# Side-chain swaps in a minibinder against CheW

The target is the purine-binding chemotaxis protein CheW from a Planctomycetota bacterium.

Target sequence: MTETTSRICTFRVNGLLLGLKVSDVQEVVKSQHITPVPLAPPIVLGLVNLRGLVLPAVNLKWRIGLQSTENDCGIHVVLRHGTELISLPVDSIEDVVTLDNHRRANPPENLHLSLRDACAAAWDLGNQLLLELDPERLIRQRDSENT

Starting binder: RISLEELFAEYLRRAAEAESEEELERVLREFWEALMERIDPIQAVYWGYNFTMEPEFQEALERLRRRRRR

This is the structural model for those sequences.
Amino acid sequence: MTETTSRICTFRVNGLLLGLKVSDVQEVVKSQHITPVPLAPPIVLGLVNLRGLVLPAVNLKWRIGLQSTENDCGIHVVLRHGTELISLPVDSIEDVVTLDNHRRANPPENLHLSLRDACAAAWDLGNQLLLELDPERLIRQRDSENT
Amino acid sequence: RISLEELFAEYLRRAAEAESEEELERVLREFWEALMERIDPIQAVYWGYNFTMEPEFQEALERLRRRRRR
């Protein structure tokens, strides 16, 4: 049998249902504290200490064009990117879902540009849409990617 | 073009010579901009953090805060 499914770790940010392939997720941590870095660029919220390992916390809301809120509950999805680890603050953790790859679609054309640019795929769950993020695009925004 | 280590040292000297908190902040902002012309923001954050933790930067900040209190 060939692989016909994808396993997606799901979570919410500002009410949006987002996900990452389980293979891209190192772990989920709670009660994480972000150490601010003075005048850091907007994409970076600061640094987190994960069992002695210092890794950046990415401002996911800023990256995908959402309004930042003061509602940091300390829940982070730790993402693997190459040989590095990156922390993504999220509002809540949802289920890991197993999805049929025949249902995998391109991100909707009518999404806000920053959100669409960060997506690898969309999955129709029947009652809501799951947006699968592309780890590489979360970190980098190419000069011409919005055109 | 100078190395990232040389860039760090150059900006650190400017931080040590700053005459106001506003100038120190400007030096830091310019350092961030210079870093991000060379490396992505994820790598830059380590350099920026280390810069602010250098004794020369901390001593400048403390000196300028003391001047403000007088």

Every structure and binding outcome here is a computer prediction, with nothing measured at the bench.

## Binder helices 2 and 3

The first design puts alanine in place of Leu28 and lysine in place of Tyr46 in the binder, and the predicted outcome for binding is a large loss. Leu28, on helix 2, rests against the target's loop residues Pro38 and Leu39, whereas alanine reaches only Leu39. On helix 3, lysine keeps Tyr46's hydrogen bond to the backbone of target Val54 but loses the ring's packing against Val54 and Pro56. Hydrogen bonds from binder Trp32 to the target's Pro38 backbone and from binder Gln43 to target Glu84 also go. Either swap could be responsible, and the starting binder remains the template, the best design so far on which the next is built.

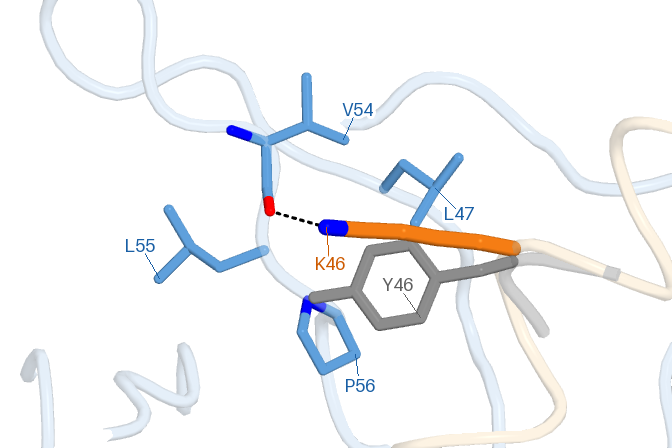
Lysine in place of binder Tyr46, with the old side chain gray, the new one orange and target Leu47, Val54, Leu55 and Pro56 blue. Here and below, any dashes link polar atoms that lie close in one sampled model; some don't hold up in repeat predictions, and the text doesn't count them.

If lysine goes in place of Glu25 and leucine in place of Tyr49, the template is expected to be the better binder by far. In the template, Glu25 lies against target Leu39, and Tyr49 covers target Val37 and Leu47. The variant cannot be placed reliably on CheW, so its contacts are unknown. Leucine may cover that hydrophobic patch less well than a broad ring, but the charge reversal could matter too.

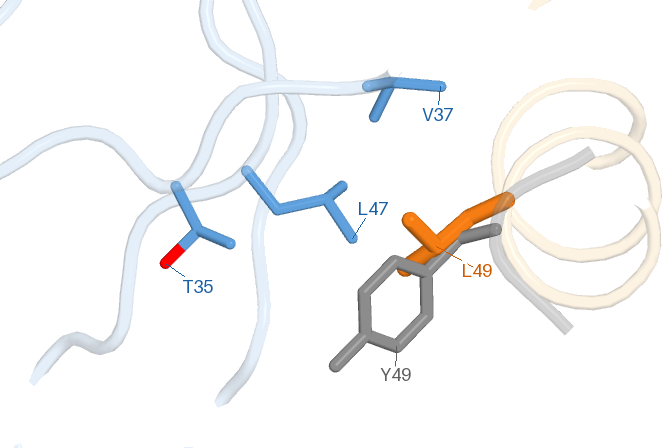
Leucine in place of binder Tyr49, with target Thr35, Val37 and Leu47.

The design with serine in place of Leu28 and phenylalanine in place of Gln43 seems, in the model, to bind far less strongly than the template. Phenylalanine trades the hydrogen bond to target Glu84 for packing against Pro56, Glu84, Ile86 and Ile139. Serine, however, only grazes target Leu39, and target Pro38 loses its contacts with binder positions 28, 32 and 52. Binder Pro41 also leaves target Ile43. The losses along this target loop plausibly outweigh anything the new ring adds.

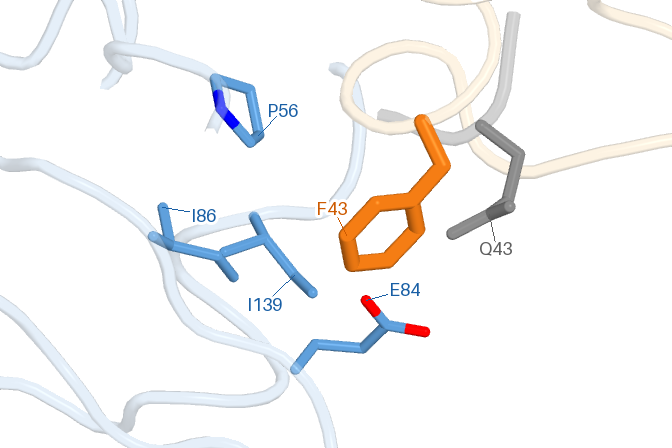
Phenylalanine in place of binder Gln43, with target Pro56, Glu84, Ile86 and Ile139.

According to the structural model, asparagine in place of Asp40 together with isoleucine in place of Tyr49 greatly decreases binding. Asp40, in a binder loop, has no steady partner, while asparagine meets target Ile139. Isoleucine keeps the tyrosine's contacts with target Val37 and Leu47 and adds Val44 and Pro56. But the whole binder shifts: Leu28 comes off target Pro38, and Trp32 loses both target Val37 and its hydrogen bond to the Pro38 backbone. New contacts apparently do not make up for the altered seating.

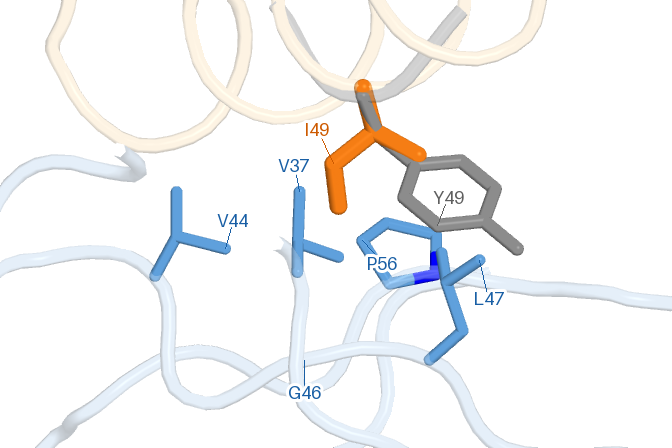
Isoleucine in place of binder Tyr49, with the old binder laid onto the new pose and target Val37, Val44, Leu47 and Pro56 drawn.

In this binder, isoleucine in place of Leu28 plus alanine in place of Pro41 sharply reduces predicted binding. The template's Leu28 sits against target Pro38 and Leu39, and its Pro41, at the start of helix 3, meets target Ile43. No trustworthy complex emerges for the variant. Isoleucine branches closer to the backbone than leucine, and alanine lacks proline's rigid ring, so either could disturb the fit.

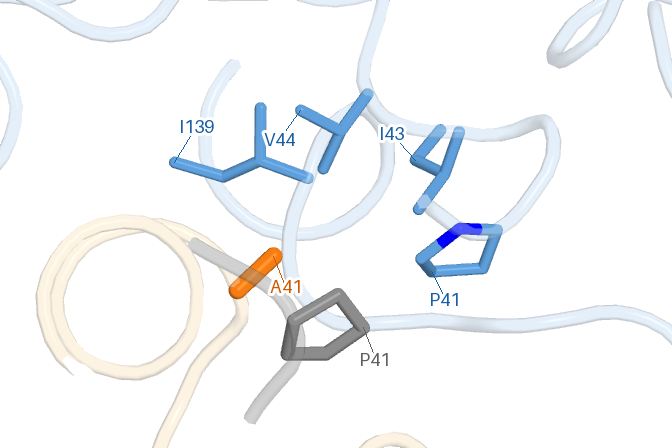
Alanine in place of binder Pro41, with the target's own Pro41, Ile43, Val44 and Ile139.

Now, when it comes to valine in place of Leu28 alone, computed binding gets much worse. Valine still meets target Leu39 but falls short of Pro38, and a new contact between binder Val45 and target Pro56 does not compensate. This swap isolates position 28 and suggests that being hydrophobic is not enough: the side chain needs leucine's reach. That fits the alanine and serine designs, which also lose Pro38.

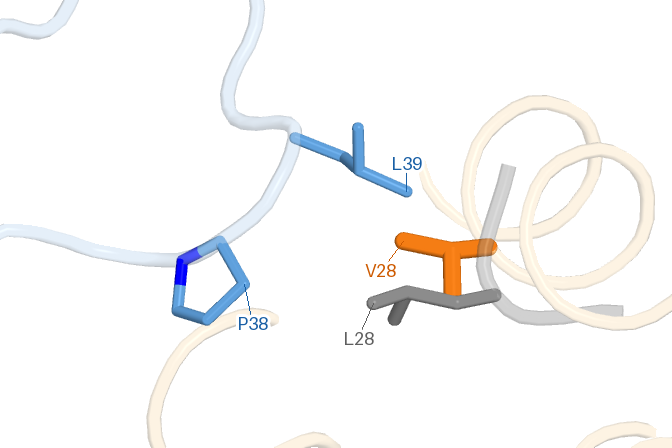
Valine in place of binder Leu28, with target Pro38 and Leu39.

## Helix 3 and the loop leading into it

The predicted outcome of phenylalanine in place of Ile42 is an improvement in binding. Isoleucine, near the start of helix 3, touches target Pro56 and Ile139. Phenylalanine keeps both and extends to target Ile43, Val44 and Val58, spanning a hydrophobic pocket formed by loop, strand and helix residues. Better filling of that pocket is the likely reason, and the gain comes even though binder Gln43 loses its hydrogen bond to target Glu84. The Phe42 design becomes the template.

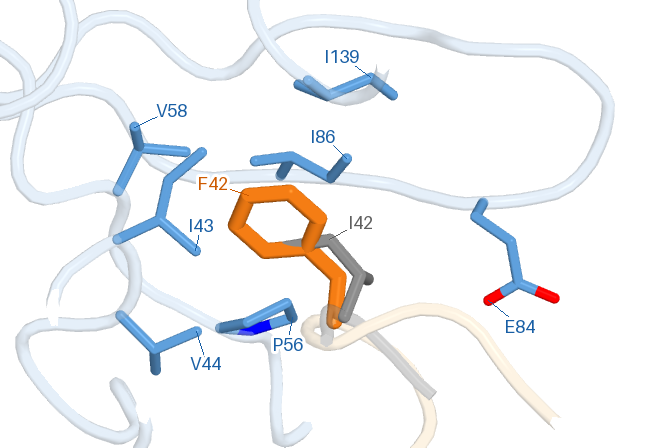
Phenylalanine in place of binder Ile42, with target Ile43, Val44, Pro56, Val58 and Ile139.

With valine in place of Met36 and tyrosine in place of Val45, the new template is predicted to remain much the better binder. Met36 lies against target Pro41, and Val45 nestles among target Val37, Val44 and Leu47. The model finds no dependable arrangement for the variant. Tyrosine may be too bulky for a site that holds valine, and valine at 36 is a poorer helix former than methionine, but neither idea is tested alone.

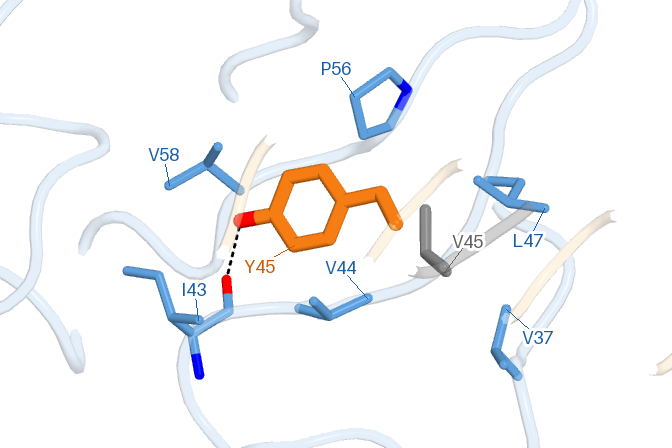
Tyrosine in place of binder Val45, with target Val37, Ile43, Val44, Leu47, Pro56 and Val58.

It seems from the prediction that the design with methionine in place of Tyr46 binds far less strongly than the template. Here the tyrosine lies across the target's strand residues Leu47, Val54 and Pro56 and hydrogen bonds to the Val54 backbone. Methionine retains only Leu47. The likely problem is that it gives up both packing and a polar anchor while offering no new interaction in return.

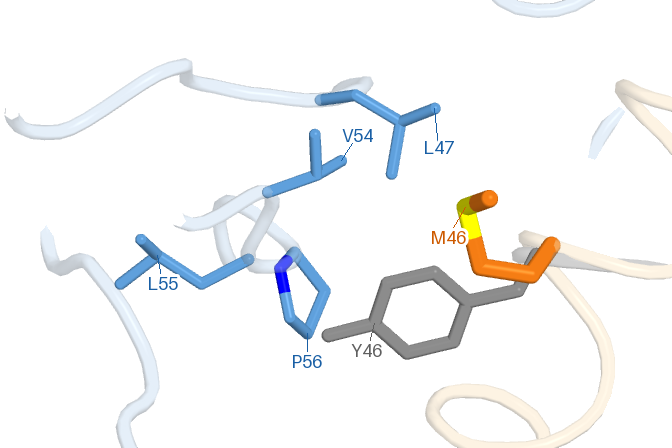
Methionine in place of binder Tyr46, with target Leu47, Val54, Leu55 and Pro56.

According to the model, arginine in place of Asp40 combined with asparagine in place of Gln43 decreases binding by a wide margin. Arginine forms a salt bridge with target Glu84 where aspartate has no steady contact, and asparagine brushes Glu84 just as glutamine does. That looks favorable on paper, so the contacts do not explain the result. Both swaps are dropped.

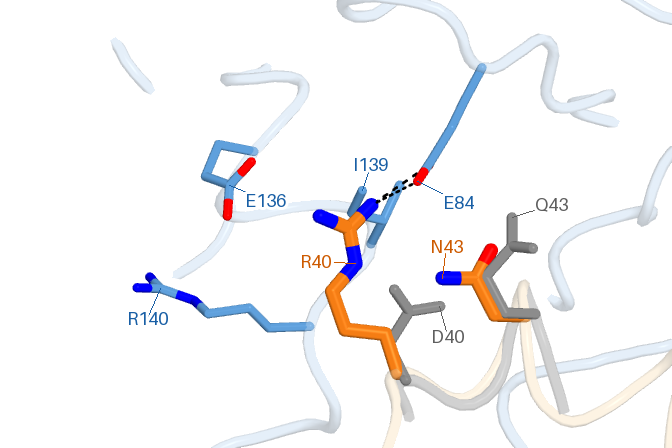
Arginine in place of binder Asp40 and asparagine in place of Gln43, with target Glu84, Glu136, Ile139 and Arg140.

## Facing the target loop from Val37 to Pro41

In this binder, leucine in place of Met36 along with alanine in place of Gly48 boosts predicted binding. Leucine rests on target Pro41 as methionine does, and alanine, like glycine, only skims target Val37. Binder Trp32 even loses its contact with that valine, so the contacts offer no clear explanation. Alanine may steady helix 3, since it favors a helix much more than glycine, and leucine has less flexibility to lose on binding than methionine. Neither swap can take the credit alone, and both join Phe42 in the template.

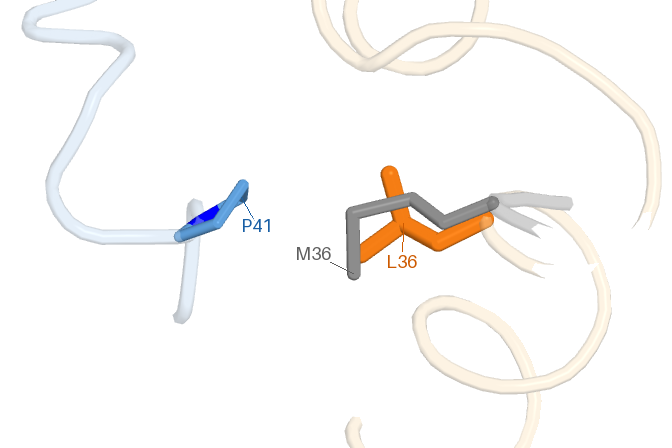
Leucine in place of binder Met36, with target Pro41.

When it comes to asparagine in place of Arg29 and alanine in place of Thr52, modelled binding gets far worse. Arg29 makes only glancing contact with target Leu39, while Thr52 sits against target Pro38. The variant's position on CheW is too uncertain to interpret. Trimming the threonine may uncover Pro38, and asparagine may weaken helix 2, but these remain guesses.

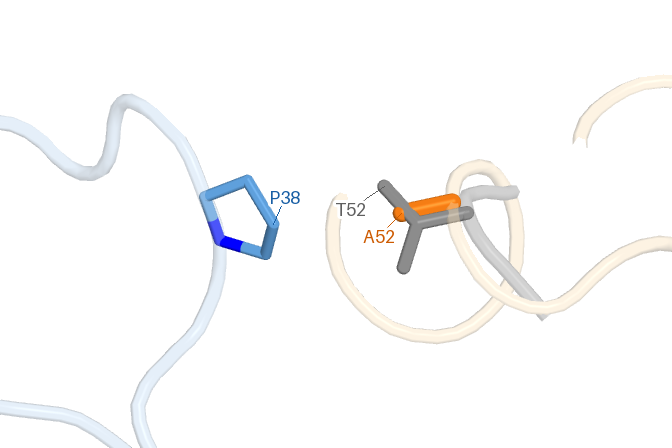
Alanine in place of binder Thr52 beside target Pro38, with the variant laid onto the earlier design's pose.

For leucine in place of Glu25, the predicted outcome is essentially no change in binding. In the current template the glutamate only just reaches target Leu39, and leucine gets no better hold. Binder Tyr46 picks up target Pro56, without evident benefit. Position 25 seems too near the rim for a hydrophobic side chain to bury much surface, so the template keeps Glu25.

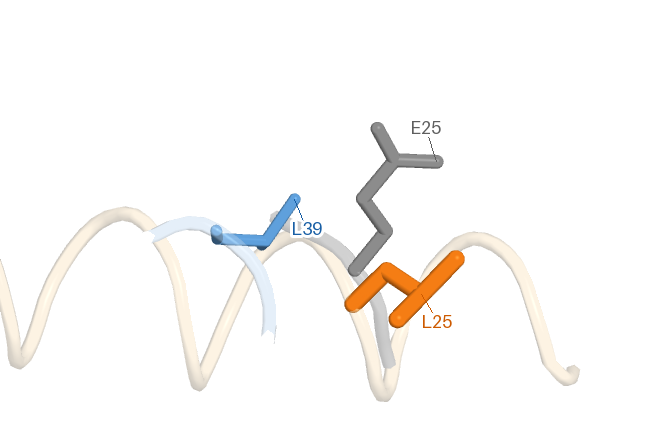
Leucine in place of binder Glu25, with target Leu39.

If isoleucine goes in place of Glu25 instead, the template is expected to be roughly matched as a binder. Contact with target Leu39 is marginal before and after. An acid and two differently branched hydrophobic residues thus fare alike, which supports reading this position as peripheral. The swap is not carried forward.

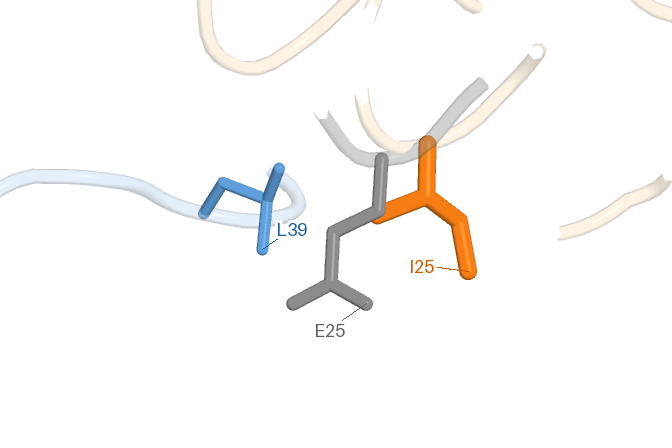
Isoleucine in place of binder Glu25, with target Leu39.

## Facing the target strands and the neighboring pocket

The design with glutamate in place of Leu36 and glycine in place of Tyr46 appears, by computation, to bind less strongly than the template. Glutamate still lies against target Pro41, though it brings a charge to a nonpolar contact. Glycine gives up the tyrosine's packing against target Leu47 and Val54 and its hydrogen bond to the Val54 backbone, and may loosen helix 3 as well. The emptied position is a plausible cause, but the glutamate may share the blame.

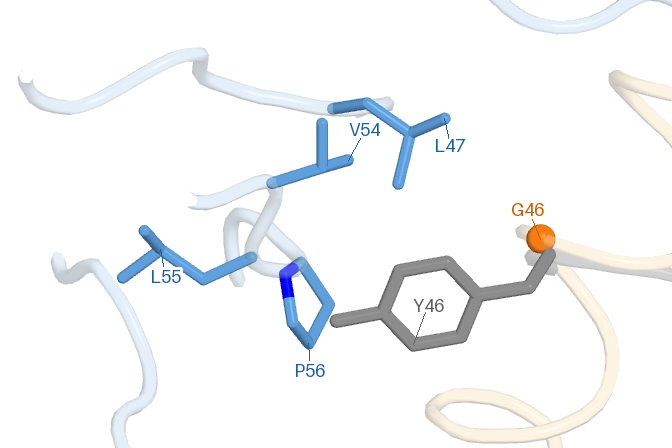
Glycine in place of binder Tyr46, with target Leu47, Val54, Leu55 and Pro56.

According to the structural model, lysine in place of Tyr46, this time alone, leaves binding about the same. Lysine abandons the contacts with target Leu47 and Val54, hydrogen bond included, and forms a salt bridge with target Glu84. That appears to be an even trade, and one that neither methionine nor glycine can make. It also hints that alanine at 28 is the larger problem in the first design, although both the template and the lysine's contacts differ there. Tyr46 stays.

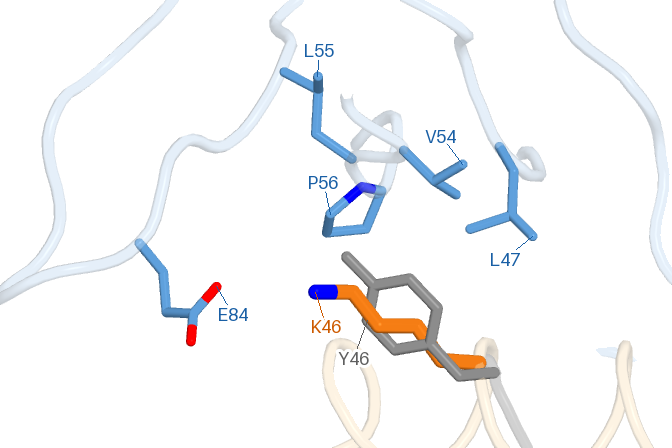
Lysine in place of binder Tyr46, with target Leu47, Val54, Leu55, Pro56 and Glu84.

In this binder, tryptophan in place of Phe42 does not appreciably alter predicted binding. Both rings contact target Ile43, Val44, Pro56, Val58, Ile86 and Ile139, and tryptophan adds a hydrogen bond to the Ile139 backbone. Phenylalanine probably fills the pocket well enough already, and the new bond may only repay the cost of taking the indole NH out of water. The template keeps Phe42.

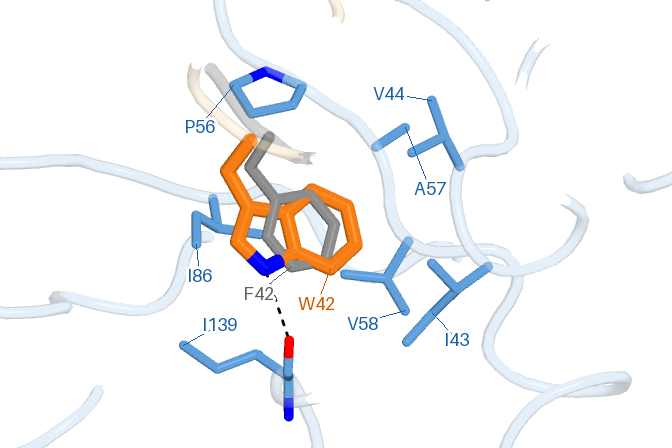
Tryptophan in place of binder Phe42, with target Ile43, Val44, Pro56, Val58, Ile86 and Ile139.

Now, with leucine in place of Arg29 and asparagine in place of Phe42, computed binding gets much worse. Arg29 has only a light touch on target Leu39, whereas Phe42 occupies the hydrophobic pocket. The variant settles into no convincing binding mode. A small polar amide is a poor match for that pocket, making it the natural suspect. Still, both designs that replace Arg29 fare badly, so a role for the arginine cannot be excluded.

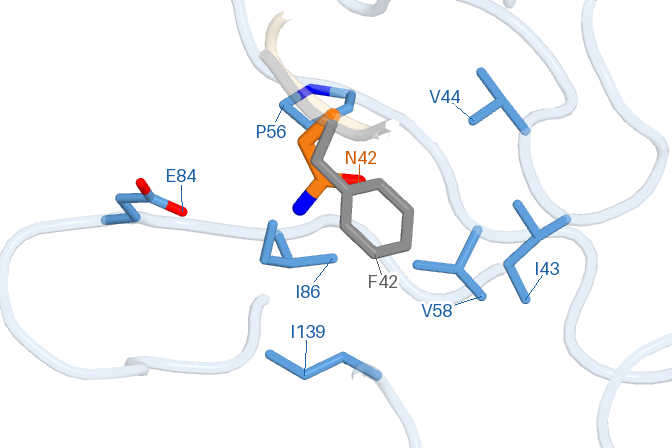
Asparagine in place of binder Phe42, with the variant laid onto the earlier design's pose and target Ile43, Val44, Pro56, Val58, Ile86 and Ile139 drawn.

## The whole interface

The best design overall has leucine in place of Met36, phenylalanine in place of Ile42 and alanine in place of Gly48. It is predicted to bind far better than the starting binder, and its interface is modelled with confidence.

Final binder: RISLEELFAEYLRRAAEAESEEELERVLREFWEALLERIDPFQAVYWAYNFTMEPEFQEALERLRRRRRR

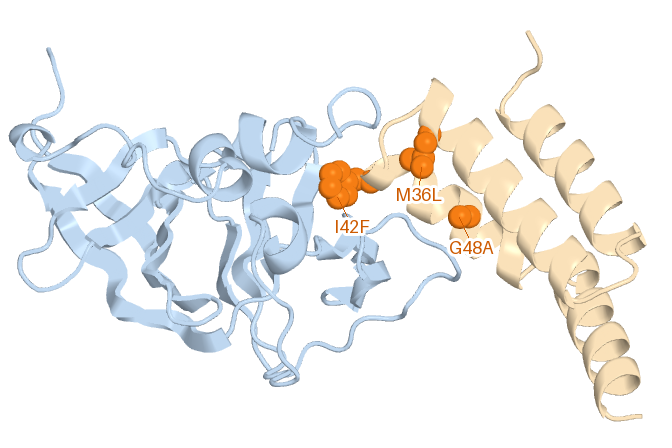
The whole final complex, with the target pale blue, the binder pale orange and the side chains that differ from the start as orange spheres.

The predictions favor a mostly hydrophobic binder face that holds the target's Val37 to Pro41 loop while filling the pocket around target Val44, Pro56, Val58 and Ile139. For the pocket they favor a large aromatic at binder position 42, with phenylalanine and tryptophan about equal. For the loop they favor leucine at binder position 28, long enough to reach both Pro38 and Leu39. Binder Trp32 hydrogen bonds to the backbone of those same residues and looks central, though it is never swapped. Binder Leu36 and Ala48 are favored as a pair.

Binder position 46 seems to need a side chain that finds a polar partner, either tyrosine at the target's Val54 backbone or lysine at target Glu84. Position 25 accepts glutamate, leucine or isoleucine. The binder's Arg29, Pro41, compact Val45, aromatic Tyr49 and Thr52 are safest kept, with the caveat that each is changed only alongside another swap.

The predictions argue against shortening Leu28, putting methionine at 46, and probably placing a small polar residue at 42 or a bulky one at 45. They also caution against judging a swap by its new contacts alone. Binder Asp40 ends up near the like-charged target Glu84, yet the design that makes a salt bridge there fares far worse, as do those that gain packing elsewhere while letting go of target Pro38.